The starting design was a nanobody of 125 residues, modelled against a Rap1a immunity protein domain-containing protein from Bradyrhizobium sp. STM 3843. Every structure and binding outcome described here was computed, not measured.

Target sequence, possibly one domain of the protein: MSARTFLDNYDKYGVPMQDFYEKMLGANENGMSWANAAIEVEGGVKLYCMPDSLALAPQQNVQILRQYVTDHPEHAKRPFGLVLLSALRETFPCPAGKRP

Starting binder: QVQLQESGGGLVQPGGSLRLSCAASGLTFKVFLMGWFRQAPGKEREFVAMISWDGGSTDYADSVKGRFTISRDNGKNTVYLQMDSLKPEDTAVYYCAAAALPDRSGLRDAQVFSWGQGTQVTVSS

Here is the predicted structure of the unmutated complex.
């Protein structure tokens, strides 16, 4: 499922189905957060750097994805999980230094 | 790194008006809730107002409802607080805040992750 298709379906189906799409996106973000932590534990550089103790509601993950697709329409047909990762990297850049 | 800079504070007489501005840099402003908090001398920082990322929802402390209006301009990465009918009790340092919702919370329960340096508002004769 592309990021475009994800967002179009999210808007089309309204509130009852939006919870399902929000949980799907939240599960992807949670998986990425564990991968990011594992990279750091192994001495690598994190892919993105969220502020400590910040929790993101599922609706904010959707807004992060939506804003990225708006700013980078050429990426809209990529898988929504890959686009979410790119959006998180832009939204929460790590401090100065080389990135993986 | 988000950086927030307030402006527009000053001295005003009771019943007067001020407009605070907060410029944001270093993050995608359009994805976050933005808000205002204030801290009077000897008191804890208290919630004043919060606005959703698209401006579609707002919330206010009971003490400022009907007098204060929060707004945002996502094209300028700026959030505003219009303060009308000012009272001596509104005297405080006003802080701009960037926030996220912790799951299914109301706007007042938003989790602040970045603060401005503050701007002084003084309401006195």
């Amino acid at each position: 499922m592309s990021a475009r298709t994800f967002l179009d379906n999210y808007d089309k189906y309204g509130v009852p189905m939006q919870d399902f799409y929000e949980k799907m996106l939240g599960a992807n973000e949670n998986g990425m957060s564990w991968a990011n932590a594992a990279i750091e534990v192994e001495g690598g550089v994190k892919l993105y750097c969220m502020p400590d103790s910040l929790a993101l509601a599922p609706q904010q993950n959707v807004q992060i994805l939506r804003q990225y697709v708006t700013d980078h329409p050429e990426h809209a047909k990529r898988p929504f999980g890959l686009v979410l990762l790119s959006a998180l990297r832009e939204t929460f850049p790590c401090p100065a230094g080389k990135r993986p | 790194q988000v950086q927030l800079q307030e402006s527009g504070g000053g001295l005003v007489q009771p019943g007067g008006s001020l407009r605070l501005s907060c410029a944001a840099s270093g993050l995608t402003f359009k994805v976050f809730l933005m808000g205002w908090f204030r801290q009077a001398p000897g008191k804890e920082r208290e919630f004043v107002a919060m606005i959703s990322w698209d401006g579609g929802s707002t919330d206010y402390a009971d003490s400022v409802k009907g007098r204060f209006t929060i707004s945002r301009d996502n094209g300028k990465n700026t959030v505003y607080l219009q303060m009308d009918s000012l009272k001596p009790e509104d005297t405080a340092v006003y802080y701009c805040a960037a926030a996220a919702l912790p799951d299914r919370s109301g706007l007042r329960d938003a989790q602040v992750f970045s603060w401005g340096q503050g701007t002084q508002v003084t309401v006195s004769s």

Residues are numbered sequentially along each chain, without an antibody numbering scheme. The binder sat against two target helices and nearby loops. In CDR1, K30 lay against target Q67, V31 rested on Q63, I64 and Q67, and F32 covered T91 and F92. W53 of CDR2 leaned on target Q63. Both V31 and L101 of CDR3 formed backbone hydrogen bonds to target Q60. Further along CDR3, Q111 hydrogen-bonded to the backbone of target S53 and A55 and touched L54, while F113 lay on P51 and L54.

Each mutant was compared with the template, the best design up to that point, beginning with this one.

With K30S on the binder, predicted affinity decreased relative to the template. The lysine had lain along target Q67, and the serine mutant could not be placed reliably. Serine lacks the long aliphatic stem of lysine, so it may have been too short to keep that contact.

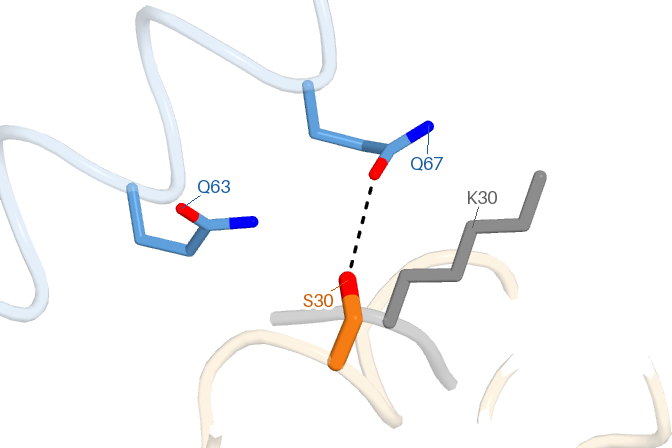
K30S beside target Q63 and Q67, with the old side chain gray, the new one orange and target residues blue. Only one of the repeated predictions is pictured each time, with dashes for its possible hydrogen bonds; the discussion ignores those that don't recur across predictions.

The F32H mutant came out worse than the template in the prediction. The phenylalanine had covered target T91 and F92, whereas histidine left the binding pose uncertain. A smaller, more polar ring was probably a poor partner for a threonine methyl group and an aromatic side chain.

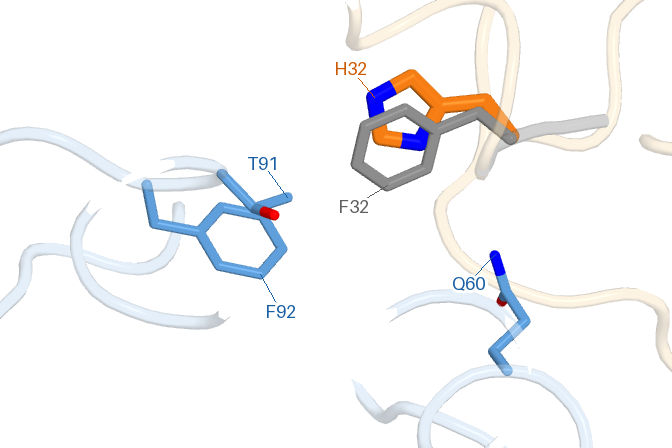
F32H laid onto the earlier design's pose, with target Q60, T91 and F92.

Predicted engagement of the target by the A100P mutant waned. The alanine, in CDR3, had only grazed target L54, A55, L56 and Q60, yet with proline no dependable complex emerged. Proline restricts the backbone and removes its amide hydrogen, which may have distorted the loop.

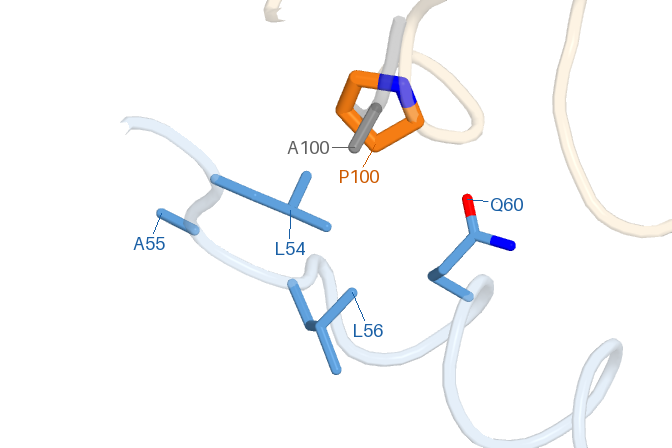
A100P with target L54, A55, L56 and Q60.

The L101H form of the binder was expected to grip the target less tightly. Leucine had made a backbone hydrogen bond to target Q60, and the histidine mutant had no well-defined pose. Histidine has the same backbone atoms, so the old contact did not explain the loss.

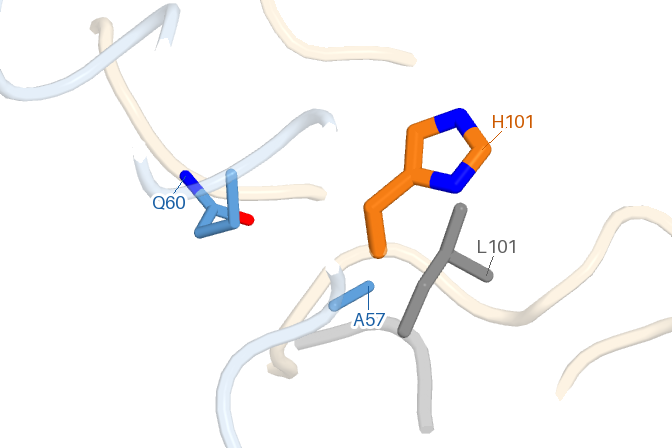
L101H with target A57 and Q60.

For V31L, F32Y and R104D together, the computed verdict was a loss. Binder V31 had sat against the target helix from Q60 to Q67, F32 had covered T91 and F92, and R104 had lacked a lasting contact. The mutant's placement was unresolved. Extra bulk, an added hydroxyl and a reversed charge arrived at once, so none could be singled out.

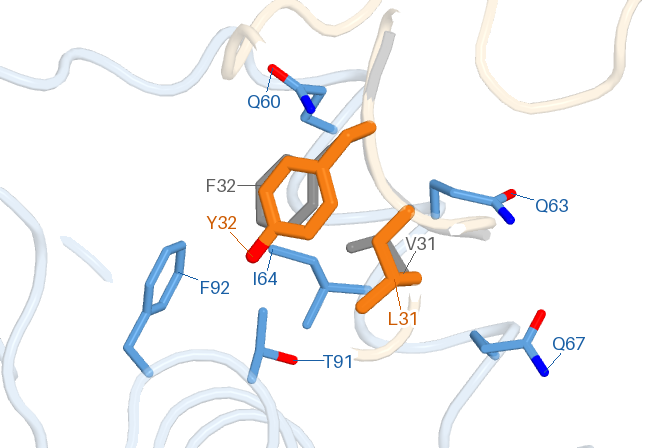
V31L and F32Y laid onto the earlier design's pose, with target Q60, Q63, I64, Q67, T91 and F92.

In comparison to the template, the binder carrying A100T, R104M and Q111I showed a predicted loss of affinity. Its pose was unreliable. Isoleucine could not reproduce the side-chain hydrogen bonds of binder Q111 to the backbone of target S53 and A55, and threonine brought a hydroxyl near target L54 and L56. Either might have mattered, as might removing the charge of binder R104, though it had no regular partner.

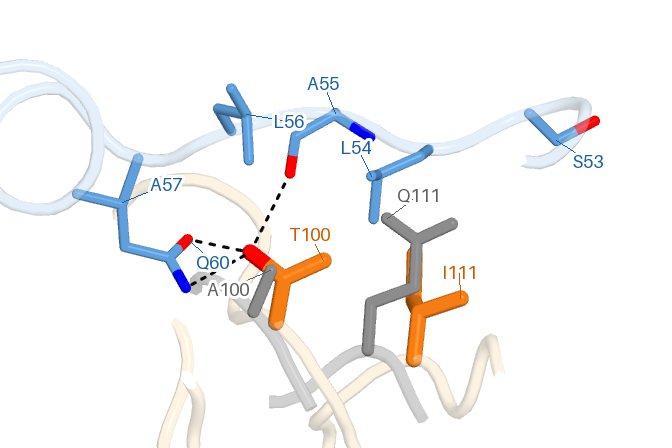
A100T and Q111I with target S53, L54, A55, L56, A57 and Q60.

With V31Y, modelled affinity fell below that of the template. Valine had fitted against target Q63, I64 and Q67 while hydrogen-bonding through its backbone to Q60. The tyrosine mutant found no convincing position, suggesting that the ring needed more room than the site offered.

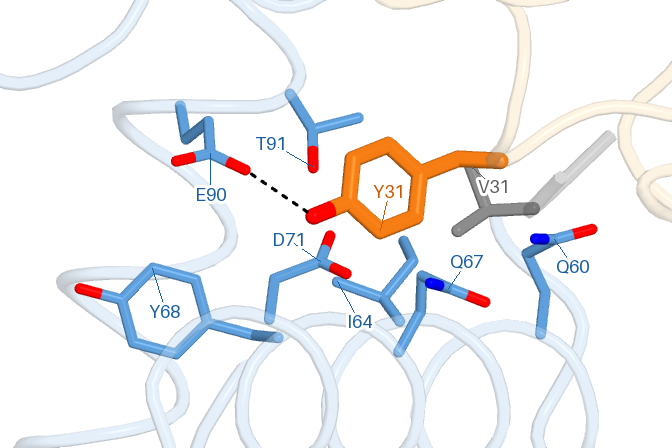
V31Y with target Q60, I64, Q67, Y68, D71, E90 and T91.

The mutant combining T28K, K30R and D103N was predicted to be better than the template. Binder T28 had only brushed target E90 and T91, but lysine lay against both and formed salt bridges with D71 and E90. Binder R30 kept the contact with target Q67 and added a backbone hydrogen bond to Q63. Binder N103, like the aspartate before it, hardly met target A57, and the unchanged R104 gained a salt bridge with target E22.

A positive charge reaching two carboxylates was an attractive explanation, although no mutant isolated it. All three substitutions were carried forward in the new template.

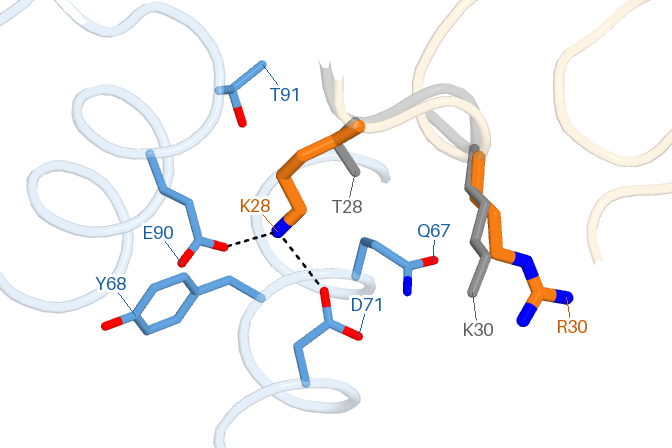
T28K and K30R with target Q67, Y68, D71, E90 and T91.

Engagement by the A100V mutant intensified in the prediction. In the template, alanine rested only on target Q60, whereas valine also reached L54, L56 and F92. Its two extra methyl groups appeared to fill a hydrophobic hollow, without the backbone constraint of proline or the polarity of threonine.

Nearby, binder L101 settled against target A57, and N103 gained a hydrogen bond between its backbone and that of target A55. Binder K28 lost its contact with target T91, and the salt bridge from R104 to target E22 disappeared, so that bridge was evidently dispensable. V100 joined the template.

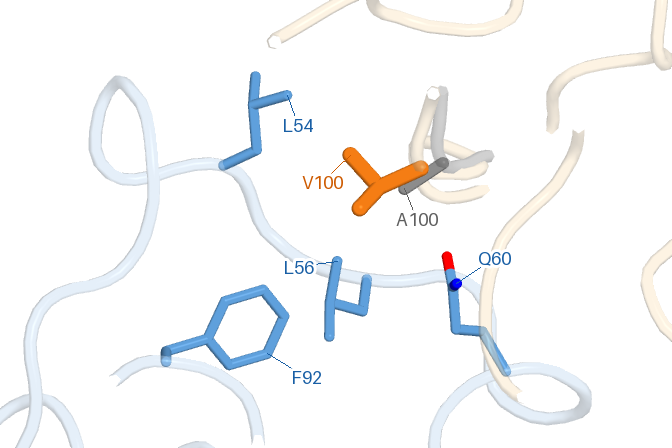
A100V with target L54, L56, Q60 and F92.

The form carrying R30H, L101R and N103L was predicted to hold the target less tightly. Binder H30 preserved the contacts with target Q63 and Q67, and R101 those with A57 and Q60. The visible change was at binder position 103, where leucine lost the backbone hydrogen bond to target A55 and merely skimmed A55 through P58. That may have contributed, but the three effects could not be separated.

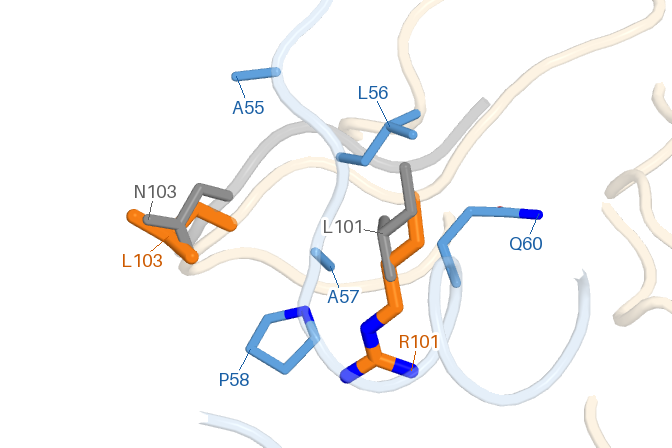
L101R and N103L with target A55, L56, A57, P58 and Q60.

For V31W, the computed verdict was a large loss. The snug contacts of valine with target Q63, I64 and Q67, and its backbone bond to Q60, gave way to an uncertain pose. As with tyrosine, an aromatic side chain seemed too bulky to sit against this helix.

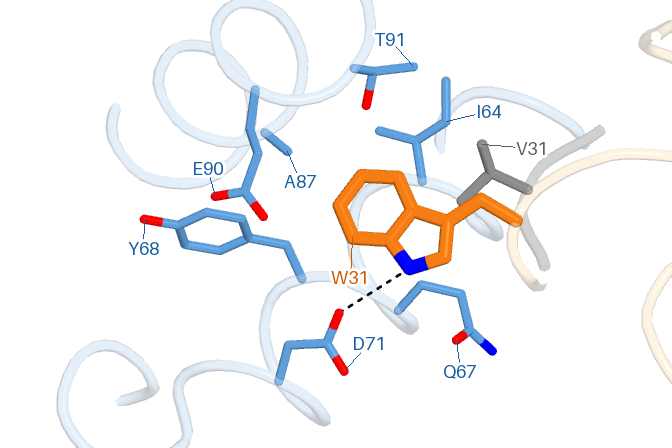
V31W with target I64, Q67, Y68, D71, A87, E90 and T91.

Compared with the template, the binder carrying W53S showed a large drop in predicted affinity. The tryptophan had spread across target Q59, Q60 and Q63, and without it no trustworthy pose was found. Glutamines, though polar, offer flat amides and methylene groups for a ring to lie on. Serine presumably covered too little of that surface.

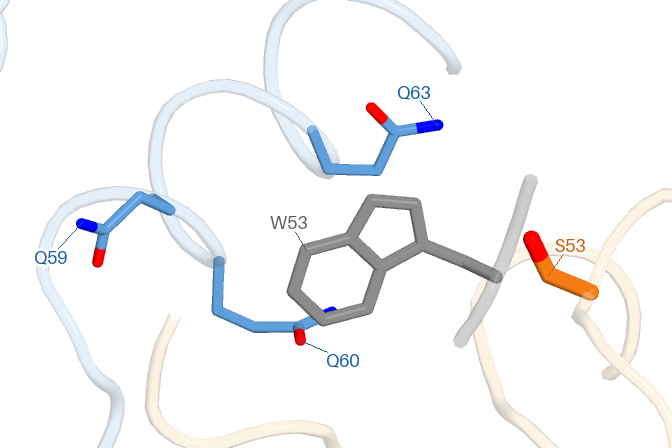
W53S with target Q59, Q60 and Q63.

With L101V, predicted affinity roughly matched that of the template. Valine kept the backbone hydrogen bond to target Q60 and lay against A57 and Q60, but lost the backbone bond to A57. Binder V100 also lost touch with target F92, and N103 lost its bond to A55. In exchange, binder W53 hydrogen-bonded to target Q63 and F113 reached L54. These shifts apparently cancelled, and the template kept leucine.

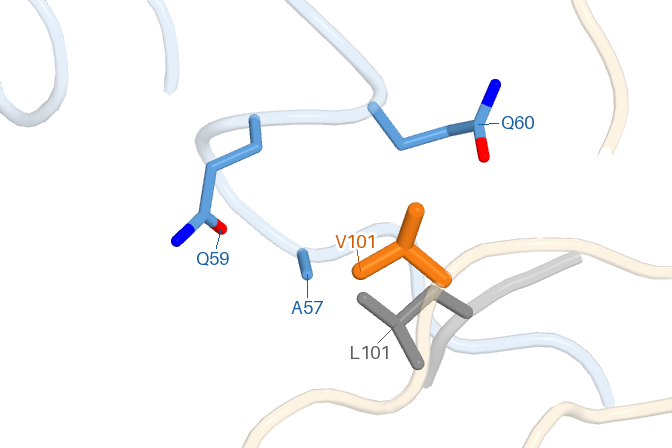
L101V with target A57, Q59 and Q60.

The combination of R30S, F32Y and P102W came out far worse in the prediction. No reliable complex remained to inspect. Binder R30 had engaged target Q63 and Q67, F32 had covered T91 and F92, and P102 had lightly touched L54 through A57. Serine at 30 had already been unfavorable alone, but the tyrosine hydroxyl, or a bulky tryptophan replacing a loop-stiffening proline, could have added to the loss.

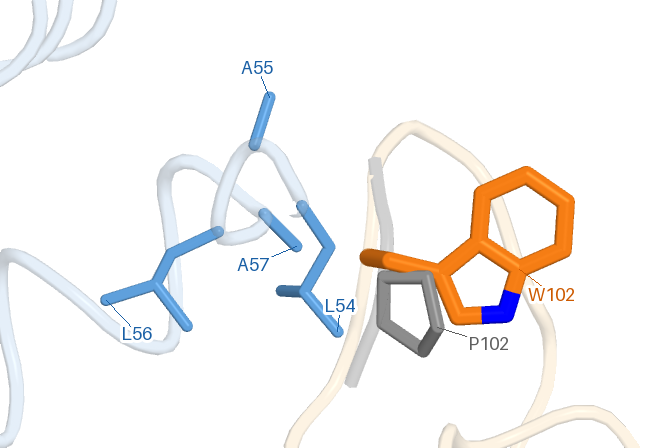
P102W with target L54, A55, L56 and A57.

Modelled engagement by the F113I mutant strengthened. Both phenylalanine and isoleucine rested on target P51, while binder V31 lost its contact with target Q63 and F32 its contact with F92. The contacts therefore did not account for the gain, though they showed that an aliphatic side chain could serve against this proline. I113 was kept in the template.

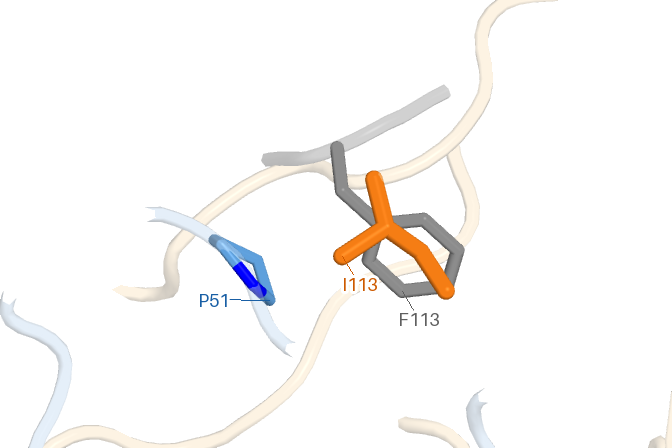
F113I with target P51.

The form with R30K, N103T and S105T was expected to grip the target far less tightly. Its contacts changed little. Binder K30 engaged target Q63 and Q67 as arginine had, and T103 kept the backbone bond to target A55 but no longer lay against it. Neither residue at binder position 105 made lasting contact. Binder V31 even regained target Q63, and V100 regained L54. The size of the loss went unexplained.

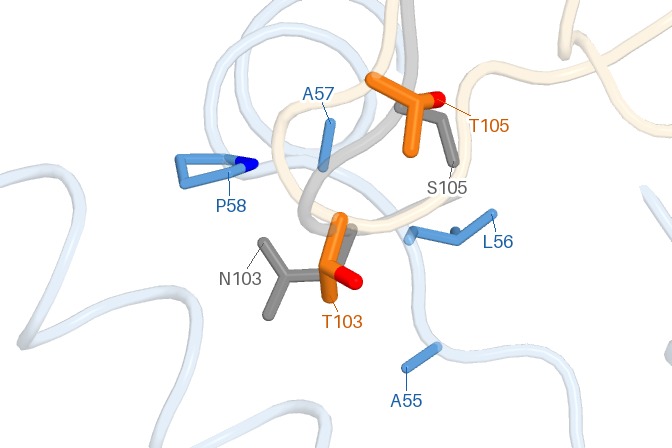
N103T and S105T with target A55, L56, A57 and P58.

For R30Q, the computed verdict was about neutral. Glutamine retained the backbone hydrogen bond to target Q63 and the contact with Q67. Binder V31 and F32 recovered target Q63 and F92 respectively, and Q111 hydrogen-bonded to target D52, while L101 slipped off Q59. Position 30 thus seemed to need enough length to reach Q67, with a positive charge optional. Arginine stayed in the template.

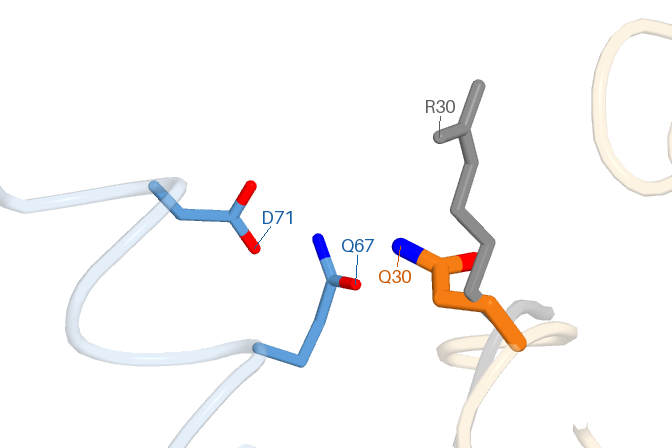
R30Q with target Q67 and D71.

Relative to the template, the binder carrying V31I showed lower predicted affinity. Isoleucine kept valine's contacts with target Q60, I64 and Q67 and additionally reached T91. Elsewhere, binder N103 picked up target A57, but I113 came away from P51. Even one extra carbon may have nudged the binder out of place, in keeping with the losses for larger side chains here.

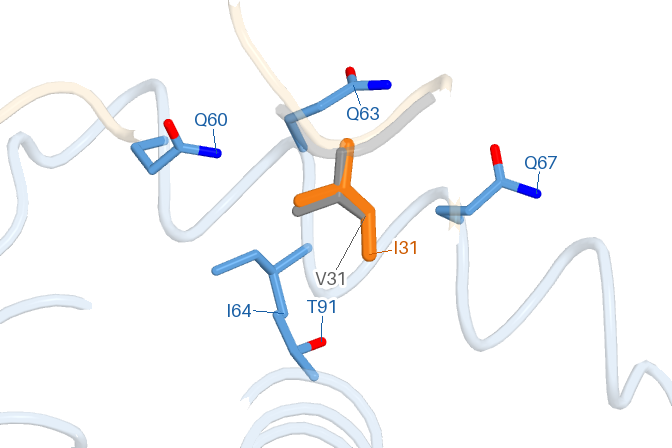
V31I with target Q60, Q63, I64, Q67 and T91.

With K28T, V100A and N103S, predicted affinity fell far below that of the template. The pose became uncertain. Threonine could not form lysine's salt bridges with target D71 and E90, alanine withdrew bulk from L56 and F92, and serine replaced the asparagine that had bonded to and rested on A55. Undoing A100V probably contributed, since it had helped alone, but each substitution's share was unknown.

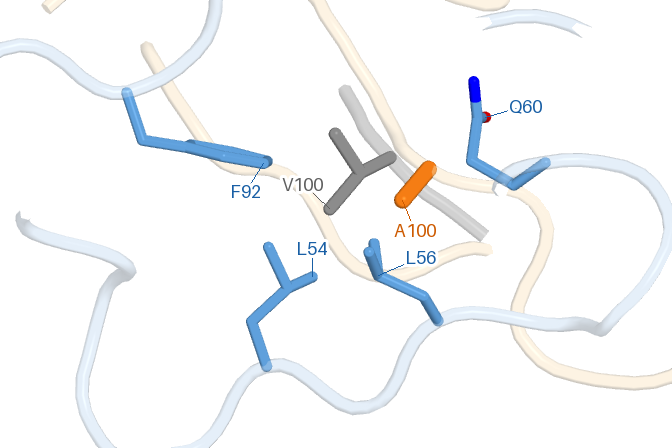
V100A with target L54, L56, Q60 and F92.

The best design overall carried T28K, K30R, A100V, D103N and F113I. It was predicted to bind far better than the start, with moderate confidence in the modelled interface.

Final binder: QVQLQESGGGLVQPGGSLRLSCAASGLKFRVFLMGWFRQAPGKEREFVAMISWDGGSTDYADSVKGRFTISRDNGKNTVYLQMDSLKPEDTAVYYCAAAVLPNRSGLRDAQVISWGQGTQVTVSS

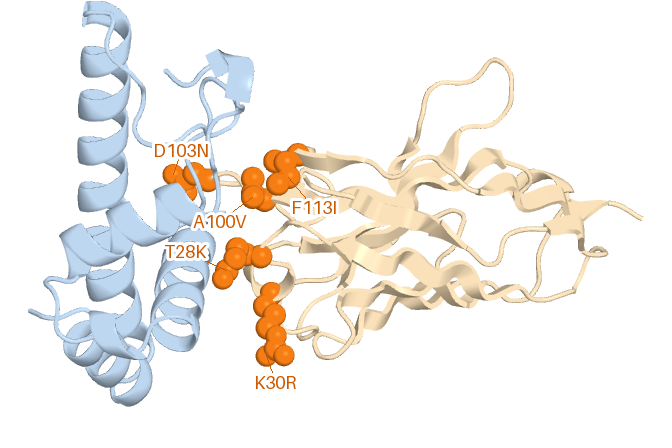
The whole final complex, with the target pale blue, the binder pale orange and the side chains that differ from the start as orange spheres.

Along the target's glutamine-rich helix, the predictions favored a compact valine at binder position 31 against I64 and Q67, and a broad tryptophan at 53 over Q59, Q60 and Q63. Position 30 suited a long side chain beside target Q67, either arginine or glutamine. Phenylalanine was preferred at 32 against target T91. Lysine at 28 paired with the acidic target residues D71 and E90, although its benefit was seen only alongside other substitutions.

In CDR3, the predictions favored small or medium aliphatic side chains: valine at 100 against target L56 and F92, leucine or valine at 101 by A57 and Q60, and isoleucine at 113 on P51. Backbone hydrogen bonds from binder positions 31 and 101 to target Q60 recurred throughout. Binder P102, N103 and Q111 lined the target loop from P51 to A55, but their individual requirements were not isolated. The choices the predictions argued against were anything larger than valine at 31, serine at 30 or 53, histidine at 32 or 101, and proline at 100.